# Substitutions in an antibody Fv directed at DnaA

The target was the chromosomal replication initiator protein DnaA from Anaerotignum sp.

Target sequence, possibly a single domain: MTASKRSNNIAYPRQIAMYLSRQMLDLSLPKLGEHFGGRDHTTIIHGINKIQENLKTDKNLQNVIFELENRIKGE

Starting Fv, with each chain numbered sequentially: VH: EVQLVESGGGLVQPGGSLRLSCAASEFNIRDYFMSWVRQAPGKGLEWVSVIFLSGVIYYADSVKGRFTISRDNSKNTLYLQMNSLRAEDTGVYYCARHRGRSFYYWGQGTLVTVSS VL: DIQMTQSPSSLSASVGDRVTITCQASQDVRKYLNWYQQKPGKAPKLLIFDANKLQTGVPSRFSASGSGTDFTFTISSLQPEDIATYYCHQNKQPPATFGQGTRLEIK

The predicted pose of the binder on its target:
Amino acid sequence: MTASKRSNNIAYPRQIAMYLSRQMLDLSLPKLGEHFGGRDHTTIIHGINKIQENLKTDKNLQNVIFELENRIKGE
Amino acid sequence: EVQLVESGGGLVQPGGSLRLSCAASEFNIRDYFMSWVRQAPGKGLEWVSVIFLSGVIYYADSVKGRFTISRDNSKNTLYLQMNSLRAEDTGVYYCARHRGRSFYYWGQGTLVTVSS
Amino acid sequence: DIQMTQSPSSLSASVGDRVTITCQASQDVRKYLNWYQQKPGKAPKLLIFDANKLQTGVPSRFSASGSGTDFTFTISSLQPEDIATYYCHQNKQPPATFGQGTRLEIK
């Protein structure tokens, strides 16, 4: 099993955005699908779950989330 | 005015447990990064844990697996559940609300003593 | 993890003296470096945030500078009430870390 640390250049940043939109803005799955190119609920749920799972161990992702949440707070 | 009030400190034997509380007023704890910071007697400050706006949590390696940070938004209260306590966990525990990346708002601290 | 090394560990100075404390990060923390004052039995008090910004209500004799890895905190004219321990703190990324502290005393 390959244990790559590299993020997908396009899908992973999108999944981070889905995660933060759900967690911080309480957007519904239909609303999230609307904002993310009409994606279905299964794709949205998969993206969110991937981020939640990776946050347990991926230090780089943890730092990215920290930076993004600080920017969203506007401070 | 923003206020943070810690409670739940006390004397406990090694291996024991305590739950610290930090009651917040004049803001909603859900909207801010919240941290616990501790200080052993006569020593410097040591960050313990943070809970993010999103609910993401980090711990210092020294407490990971033993301590659990949480919040109850309906009670506007931050908690630190401390299990498997050790002598080196002795100290004053402060809660802090982040202001950007700084800790502007601090509670008065609550003393935890882990001793036989 | 980012280590913060603070110098000196303790310092004795006279009223009116210029006091300088330094803080070095083991890696780039950009501007995310803060300075706190702590008096015995009290919680820390934020003096300087984001490397060089003076917190509201903090006397103008306090100042700080730096970015990246090397930071300096200055009291331009030491006052008796400045007896305290001073800490630098990085919060560029978790885990947040503090310097070891500088205990400042009046001669």

All structures and binding effects described here were predicted computationally, not measured.

## 1. Heavy-chain F to Y at position 33

As for F to Y at heavy-chain position 33, the binder ended up with far worse predicted binding than its parent, the starting design. In CDR-H1, F33 had rested against target F66, E69 and N70, whereas the variant could not be placed confidently on the target. Tyrosine adds only a hydroxyl, which suggested that the site lacked either room or a partner for that group. The parent was kept.

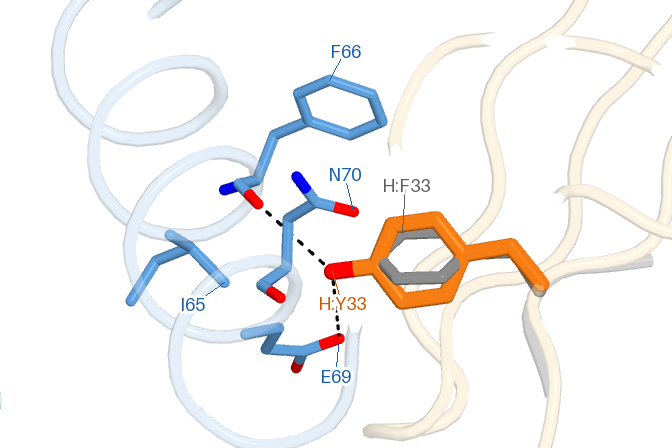
Heavy-chain F to Y at position 33, with the old side chain in gray, the new one in orange and target I65, F66, E69 and N70 in blue. These views use one predicted model apiece and draw its polar contacts as dashes; a bond that most other predictions lack is treated as absent in the text.

## 2. Heavy-chain L to Y at position 53

Following L to Y at heavy-chain position 53, the complex showed essentially unchanged predicted binding. L53, in CDR-H2, had packed against target M24 and K73 and made a backbone hydrogen bond to E69. Tyrosine kept the packing and bonded instead to the backbone of M24, while heavy-chain Y32 lost contact with target K73. Gains and losses may have cancelled, and leucine was retained.

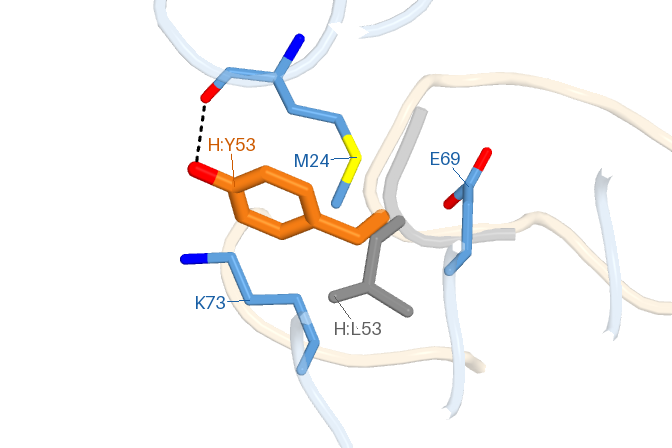
Heavy-chain L to Y at position 53, with target M24, E69 and K73.

## 3. Heavy-chain R to H at position 99

The variant with R to H at heavy-chain position 99 showed about the same predicted binding as the parent. This CDR-H3 arginine had only grazed target E75, and histidine made no consistent contact, so there was probably little to lose. The substitution was not adopted.

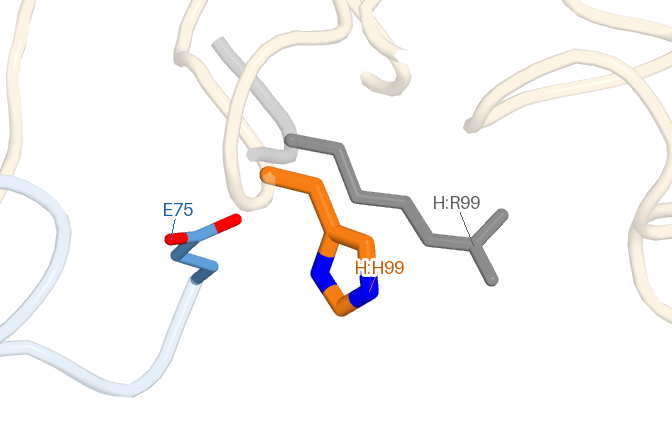
Heavy-chain R to H at position 99, with target E75.

## 4. Heavy-chain F to Y at position 52

For F to Y at heavy-chain position 52, the predicted consequence was weaker binding. F52 of CDR-H2 had lain against I65, F66 and E69 on a target helix, and with tyrosine no reliable binding arrangement emerged. Burying a hydroxyl against this partly nonpolar surface may have been costly. Phenylalanine stayed.

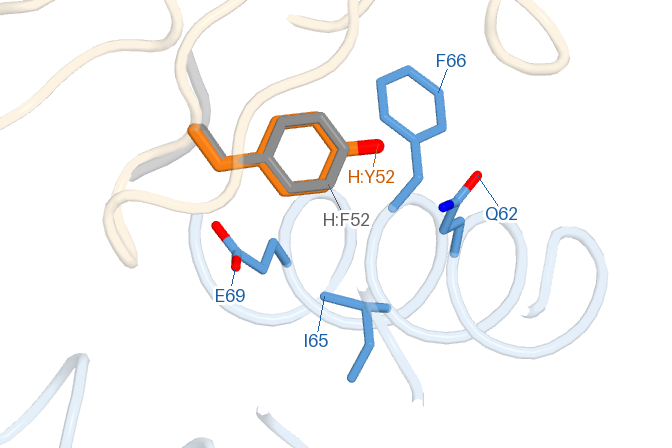
Heavy-chain F to Y at position 52, with target Q62, I65, F66 and E69.

## 5. Light-chain N to I at position 91

With N to I at light-chain position 91, the binder was expected to bind about as well as before. N91 in CDR-L3 had packed against target F66, which isoleucine only brushed. Greater hydrophobicity apparently brought no better fit, and the parent stood.

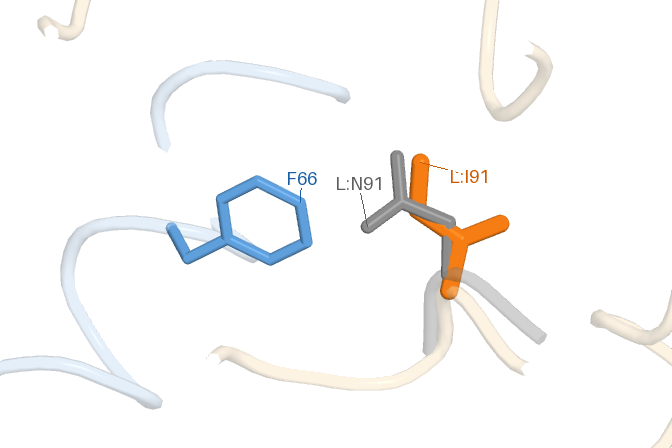
Light-chain N to I at position 91, with target F66.

## 6. Light-chain P to R at position 94

After P to R at light-chain position 94, the complex showed severely impaired binding in the prediction. P94 of CDR-L3 had sat against target F66, but the variant's position on the target was uncertain. A long, charged side chain was plausibly a poor replacement for a compact ring that both offers nonpolar surface and restrains the loop. Proline was kept.

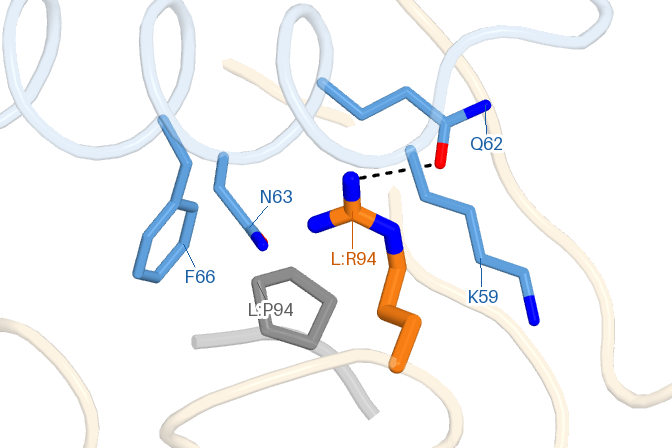
Light-chain P to R at position 94, with target K59, Q62, N63 and F66.

## 7. Heavy-chain F to I at position 33

The variant with F to I at heavy-chain position 33 showed reduced predicted binding. Phenylalanine had covered target F66, E69 and N70, while isoleucine yielded no dependable model of the complex. Together with the tyrosine result, this suggested that the site suited a flat, unsubstituted aromatic ring and that hydrophobicity alone was insufficient. The variant was set aside.

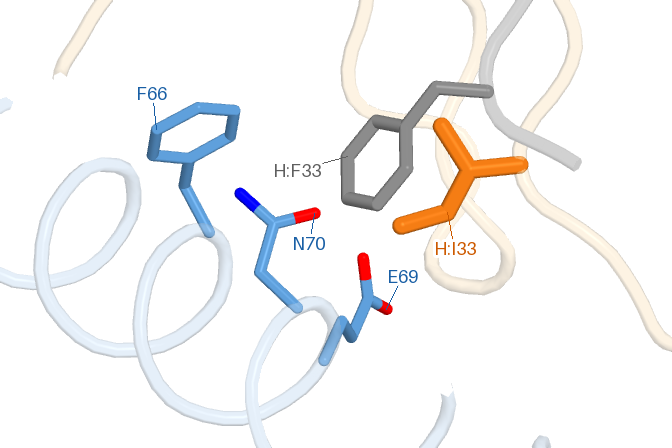
Heavy-chain F to I at position 33, with target F66, E69 and N70.

## 8. Heavy-chain V to W at position 56

The consequence of V to W at heavy-chain position 56 was a large improvement in predicted binding. V56 in CDR-H2 had touched target Y19, whereas tryptophan lay against L55 and K56 in another helical segment. Its broad ring probably reached nonpolar surface beyond the range of valine, including the hydrocarbon portion of the lysine. This variant became the parent.

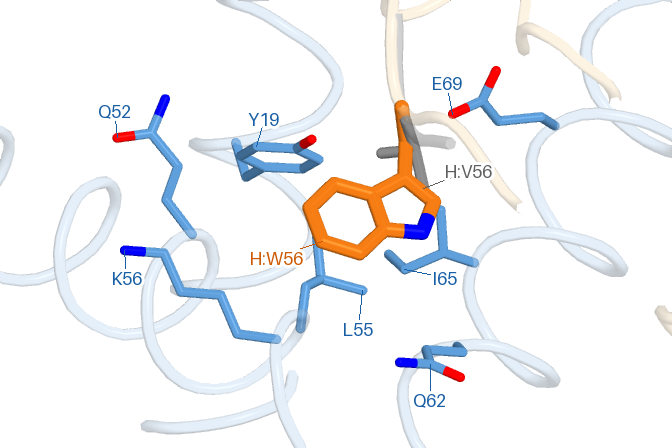
Heavy-chain V to W at position 56, with target residues including Y19, L55 and K56.

## 9. Light-chain P to D at position 94

As for P to D at light-chain position 94, the binder ended up far weaker in the prediction than the new parent. P94 had packed against target F66 and formed a backbone hydrogen bond to K59; with aspartate, the Fv could not be positioned reliably. Since both charges had now fared badly here, loss of proline's shape and rigidity seemed a likelier cause than the sign of the charge. The substitution was dropped.

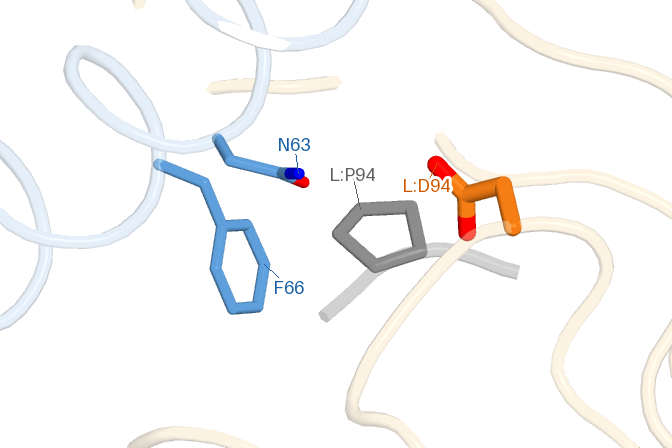
Light-chain P to D at position 94, with target N63 and F66.

## 10. Light-chain Q to L at position 93

Following Q to L at light-chain position 93, the complex showed impaired predicted binding. Either side chain at this CDR-L3 position packed against target N63, but in the variant light-chain R30 lost its salt bridge to target E67. The cost may therefore have been indirect, arising in the neighbouring CDR-L1 loop. Glutamine was retained.

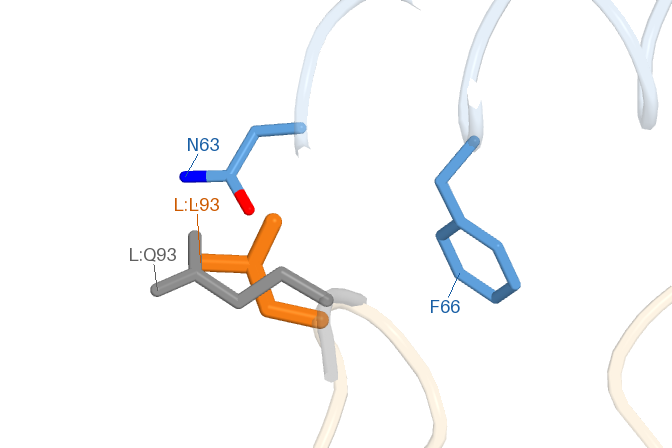
Light-chain Q to L at position 93, with target N63 and F66.

## 11. Heavy-chain R to I at position 101 and light-chain R to G at position 30

The variant combining R to I at heavy-chain position 101 with R to G at light-chain position 30 showed greatly reduced predicted binding. Both arginines had formed salt bridges with target E67, and R101, in CDR-H3, had also leaned on target F66 and N70. No trustworthy bound arrangement remained. Removing the positive charges around E67 was a plausible cause, although neither substitution was tested alone. Both were discarded.

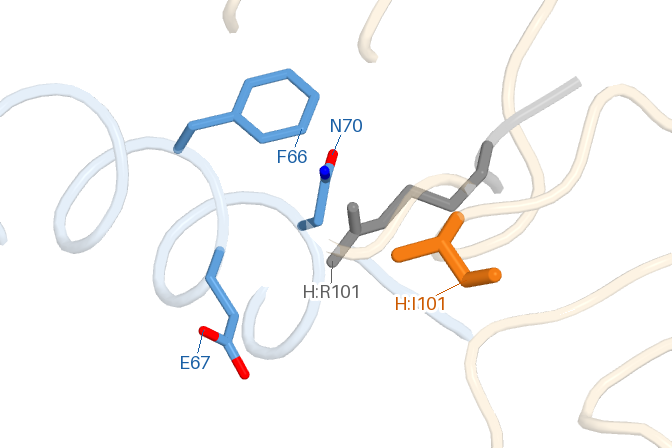
Heavy-chain R to I at position 101, with target F66, E67 and N70.

## 12. Heavy-chain Y to I at position 58 and light-chain R to S at position 30

For Y to I at heavy-chain position 58 together with R to S at light-chain position 30, the computed consequence was far weaker binding. In the parent, Y58 of CDR-H2 had rested on target Q62 and light-chain R30 had paired with target E67. The variant's binding mode was unresolved. Loss of that salt bridge again accompanied a decline, but its effect could not be separated from that of the heavy-chain change. The parent was kept.

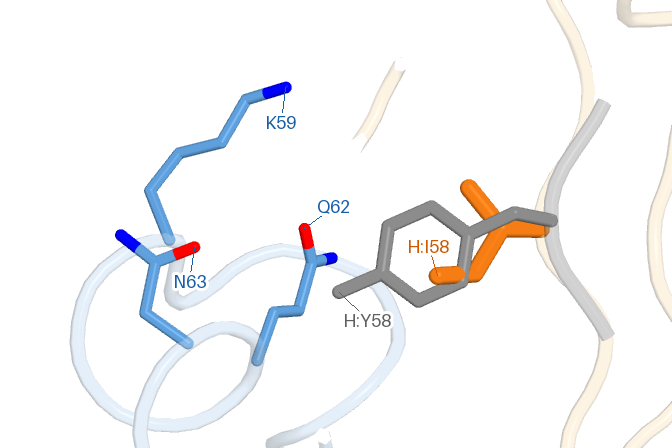
Heavy-chain Y to I at position 58, with target K59, Q62 and N63.

## 13. Heavy-chain F to Y at position 33 in the W56 parent

When F to Y at heavy-chain position 33 was made in the W56 parent, predicted binding ended up far worse. The packing of F33 against target F66, E69 and N70 again gave way to an uncertain complex. The gain at heavy-chain position 56 evidently did not compensate for the hydroxyl, and phenylalanine remained.

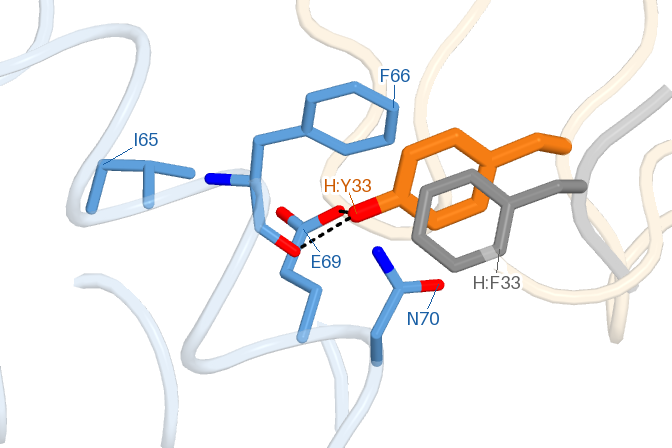
Heavy-chain F to Y at position 33, with target I65, F66, E69 and N70.

## 14. Heavy-chain D to S at position 31

Following D to S at heavy-chain position 31, the complex showed improved predicted binding. This CDR-H1 residue made a backbone hydrogen bond to target K73 both before and after, so the contacts did not explain the gain. One possibility was reduced repulsion from acidic target residues such as E75. The variant became the parent, carrying heavy-chain S31 and W56.

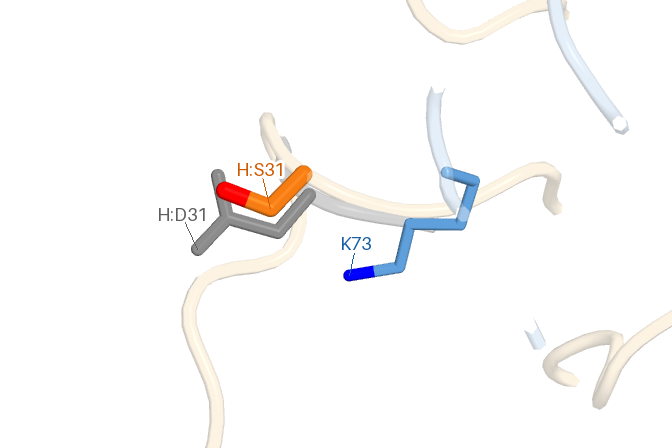
Heavy-chain D to S at position 31, with target K73.

## 15. Light-chain N to L at position 91

The variant with N to L at light-chain position 91 showed essentially unchanged predicted binding. Asparagine made only marginal contact with target F66 in this parent, and leucine packed against it more fully. As with isoleucine, a nonpolar side chain brought no clear benefit, suggesting that this contact mattered little. The substitution was not carried forward.

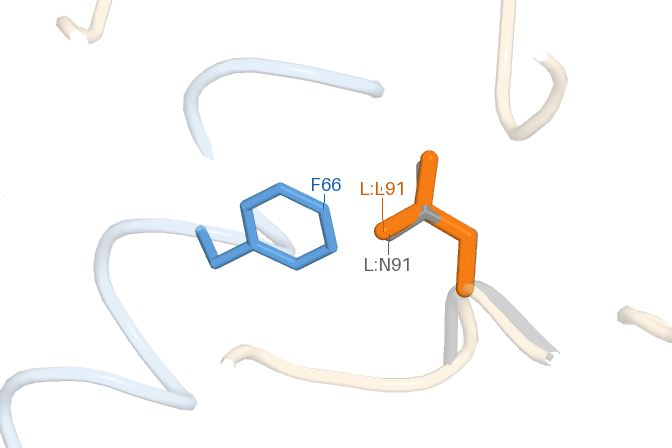
Light-chain N to L at position 91, with target F66.

## 16. Heavy-chain W to T at position 56 and Y to V at position 58

The joint consequence of W to T at position 56 and Y to V at position 58, both in the heavy chain, was better predicted binding. W56 had lain against target L55, K56 and Q62, and Y58 had hydrogen-bonded to target K59. In their place, T56 hydrogen-bonded to target Y19 and packed against L55 and I65, while V58 met target Q62.

Elsewhere in the heavy chain, S54 gained packing against target Q23, framework D61 formed a salt bridge with target K59, and framework K64 bonded to the backbone of target K56. Heavy-chain Y32 lost contact with target E75. The smaller side chains may have let this face of the Fv settle closer, although neither could be credited individually. Both passed into the new parent.

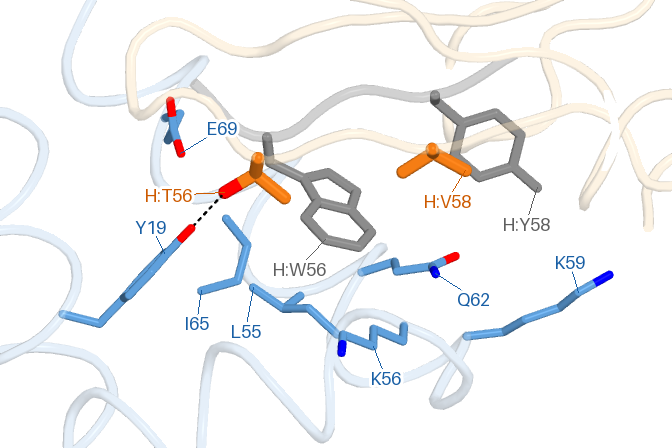
Heavy-chain W to T at position 56 and Y to V at position 58, with target residues including Y19, L55, K59, Q62 and I65.

## 17. Heavy-chain F to P at position 33 and H to Y at position 98

As for heavy-chain F to P at position 33 with H to Y at position 98, the binder ended up with far worse predicted binding. Where F33 had covered target F66, E69 and N70, proline merely skimmed E69. In CDR-H3, position 98 exchanged a faint contact with target E75 for packing against F66. Heavy-chain L53 gained packing against target E69, and heavy-chain S54 lost its packing against target Q23. The new contacts probably could not replace the phenylalanine ring, though the substitutions were not separated. Neither was kept.

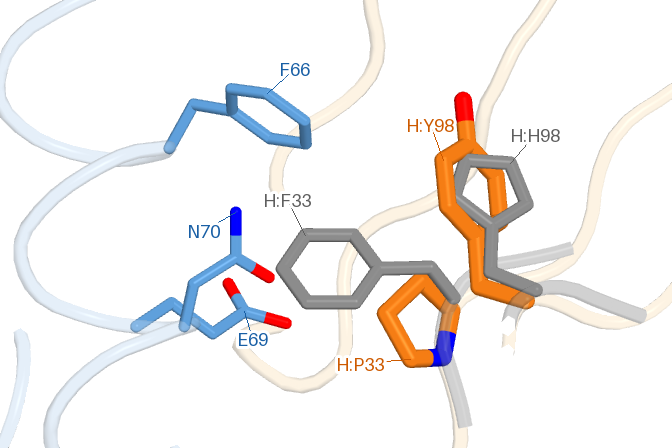
Heavy-chain F to P at position 33 and H to Y at position 98, with target F66, E69 and N70.

## The resulting design and the preferences of the target

The best design differed from the start in the heavy chain alone, by D to S at position 31, V to T at position 56 and Y to V at position 58. Its interface was modelled confidently, and its predicted binding was far better than that of the starting Fv.

Final sequence: VH: EVQLVESGGGLVQPGGSLRLSCAASEFNIRSYFMSWVRQAPGKGLEWVSVIFLSGTIVYADSVKGRFTISRDNSKNTLYLQMNSLRAEDTGVYYCARHRGRSFYYWGQGTLVTVSS VL: DIQMTQSPSSLSASVGDRVTITCQASQDVRKYLNWYQQKPGKAPKLLIFDANKLQTGVPSRFSASGSGTDFTFTISSLQPEDIATYYCHQNKQPPATFGQGTRLEIK

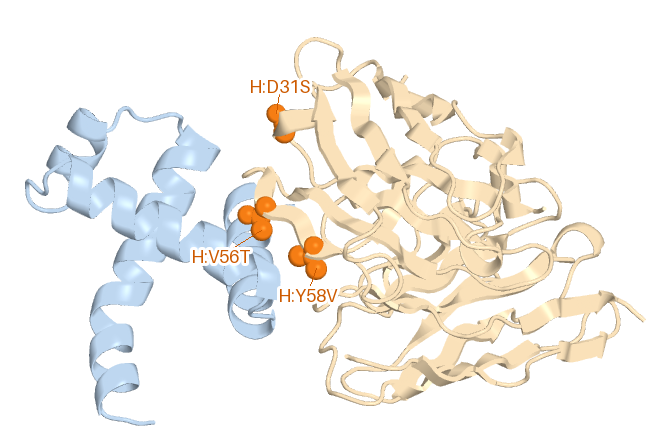
The final complex, with the target in pale blue, the binder in pale orange and side chains that differ from the start as orange spheres.

The predictions favored a binder that surrounded target F66 with nonpolar rings: phenylalanine at heavy-chain positions 33 and 52, and proline at light-chain position 94. They also favored keeping heavy-chain R101 and light-chain R30 paired with target E67, although these arginines were replaced only in combined variants. Glutamine was preferred to leucine at light-chain position 93.

The predicted gains lay around this core. Heavy-chain position 31 did better with a small, neutral serine than with aspartate. At heavy-chain position 56, tryptophan surpassed valine beside Y58, and the smaller pair of T56 and V58 did better still. The substitutions tried at heavy-chain positions 53 and 99 and light-chain position 91 made little difference. The changes to avoid, on these predictions, were adding a hydroxyl to either central phenylalanine, removing the aromatic ring at heavy-chain position 33, placing a charge at light-chain position 94 and depriving target E67 of its arginine partners.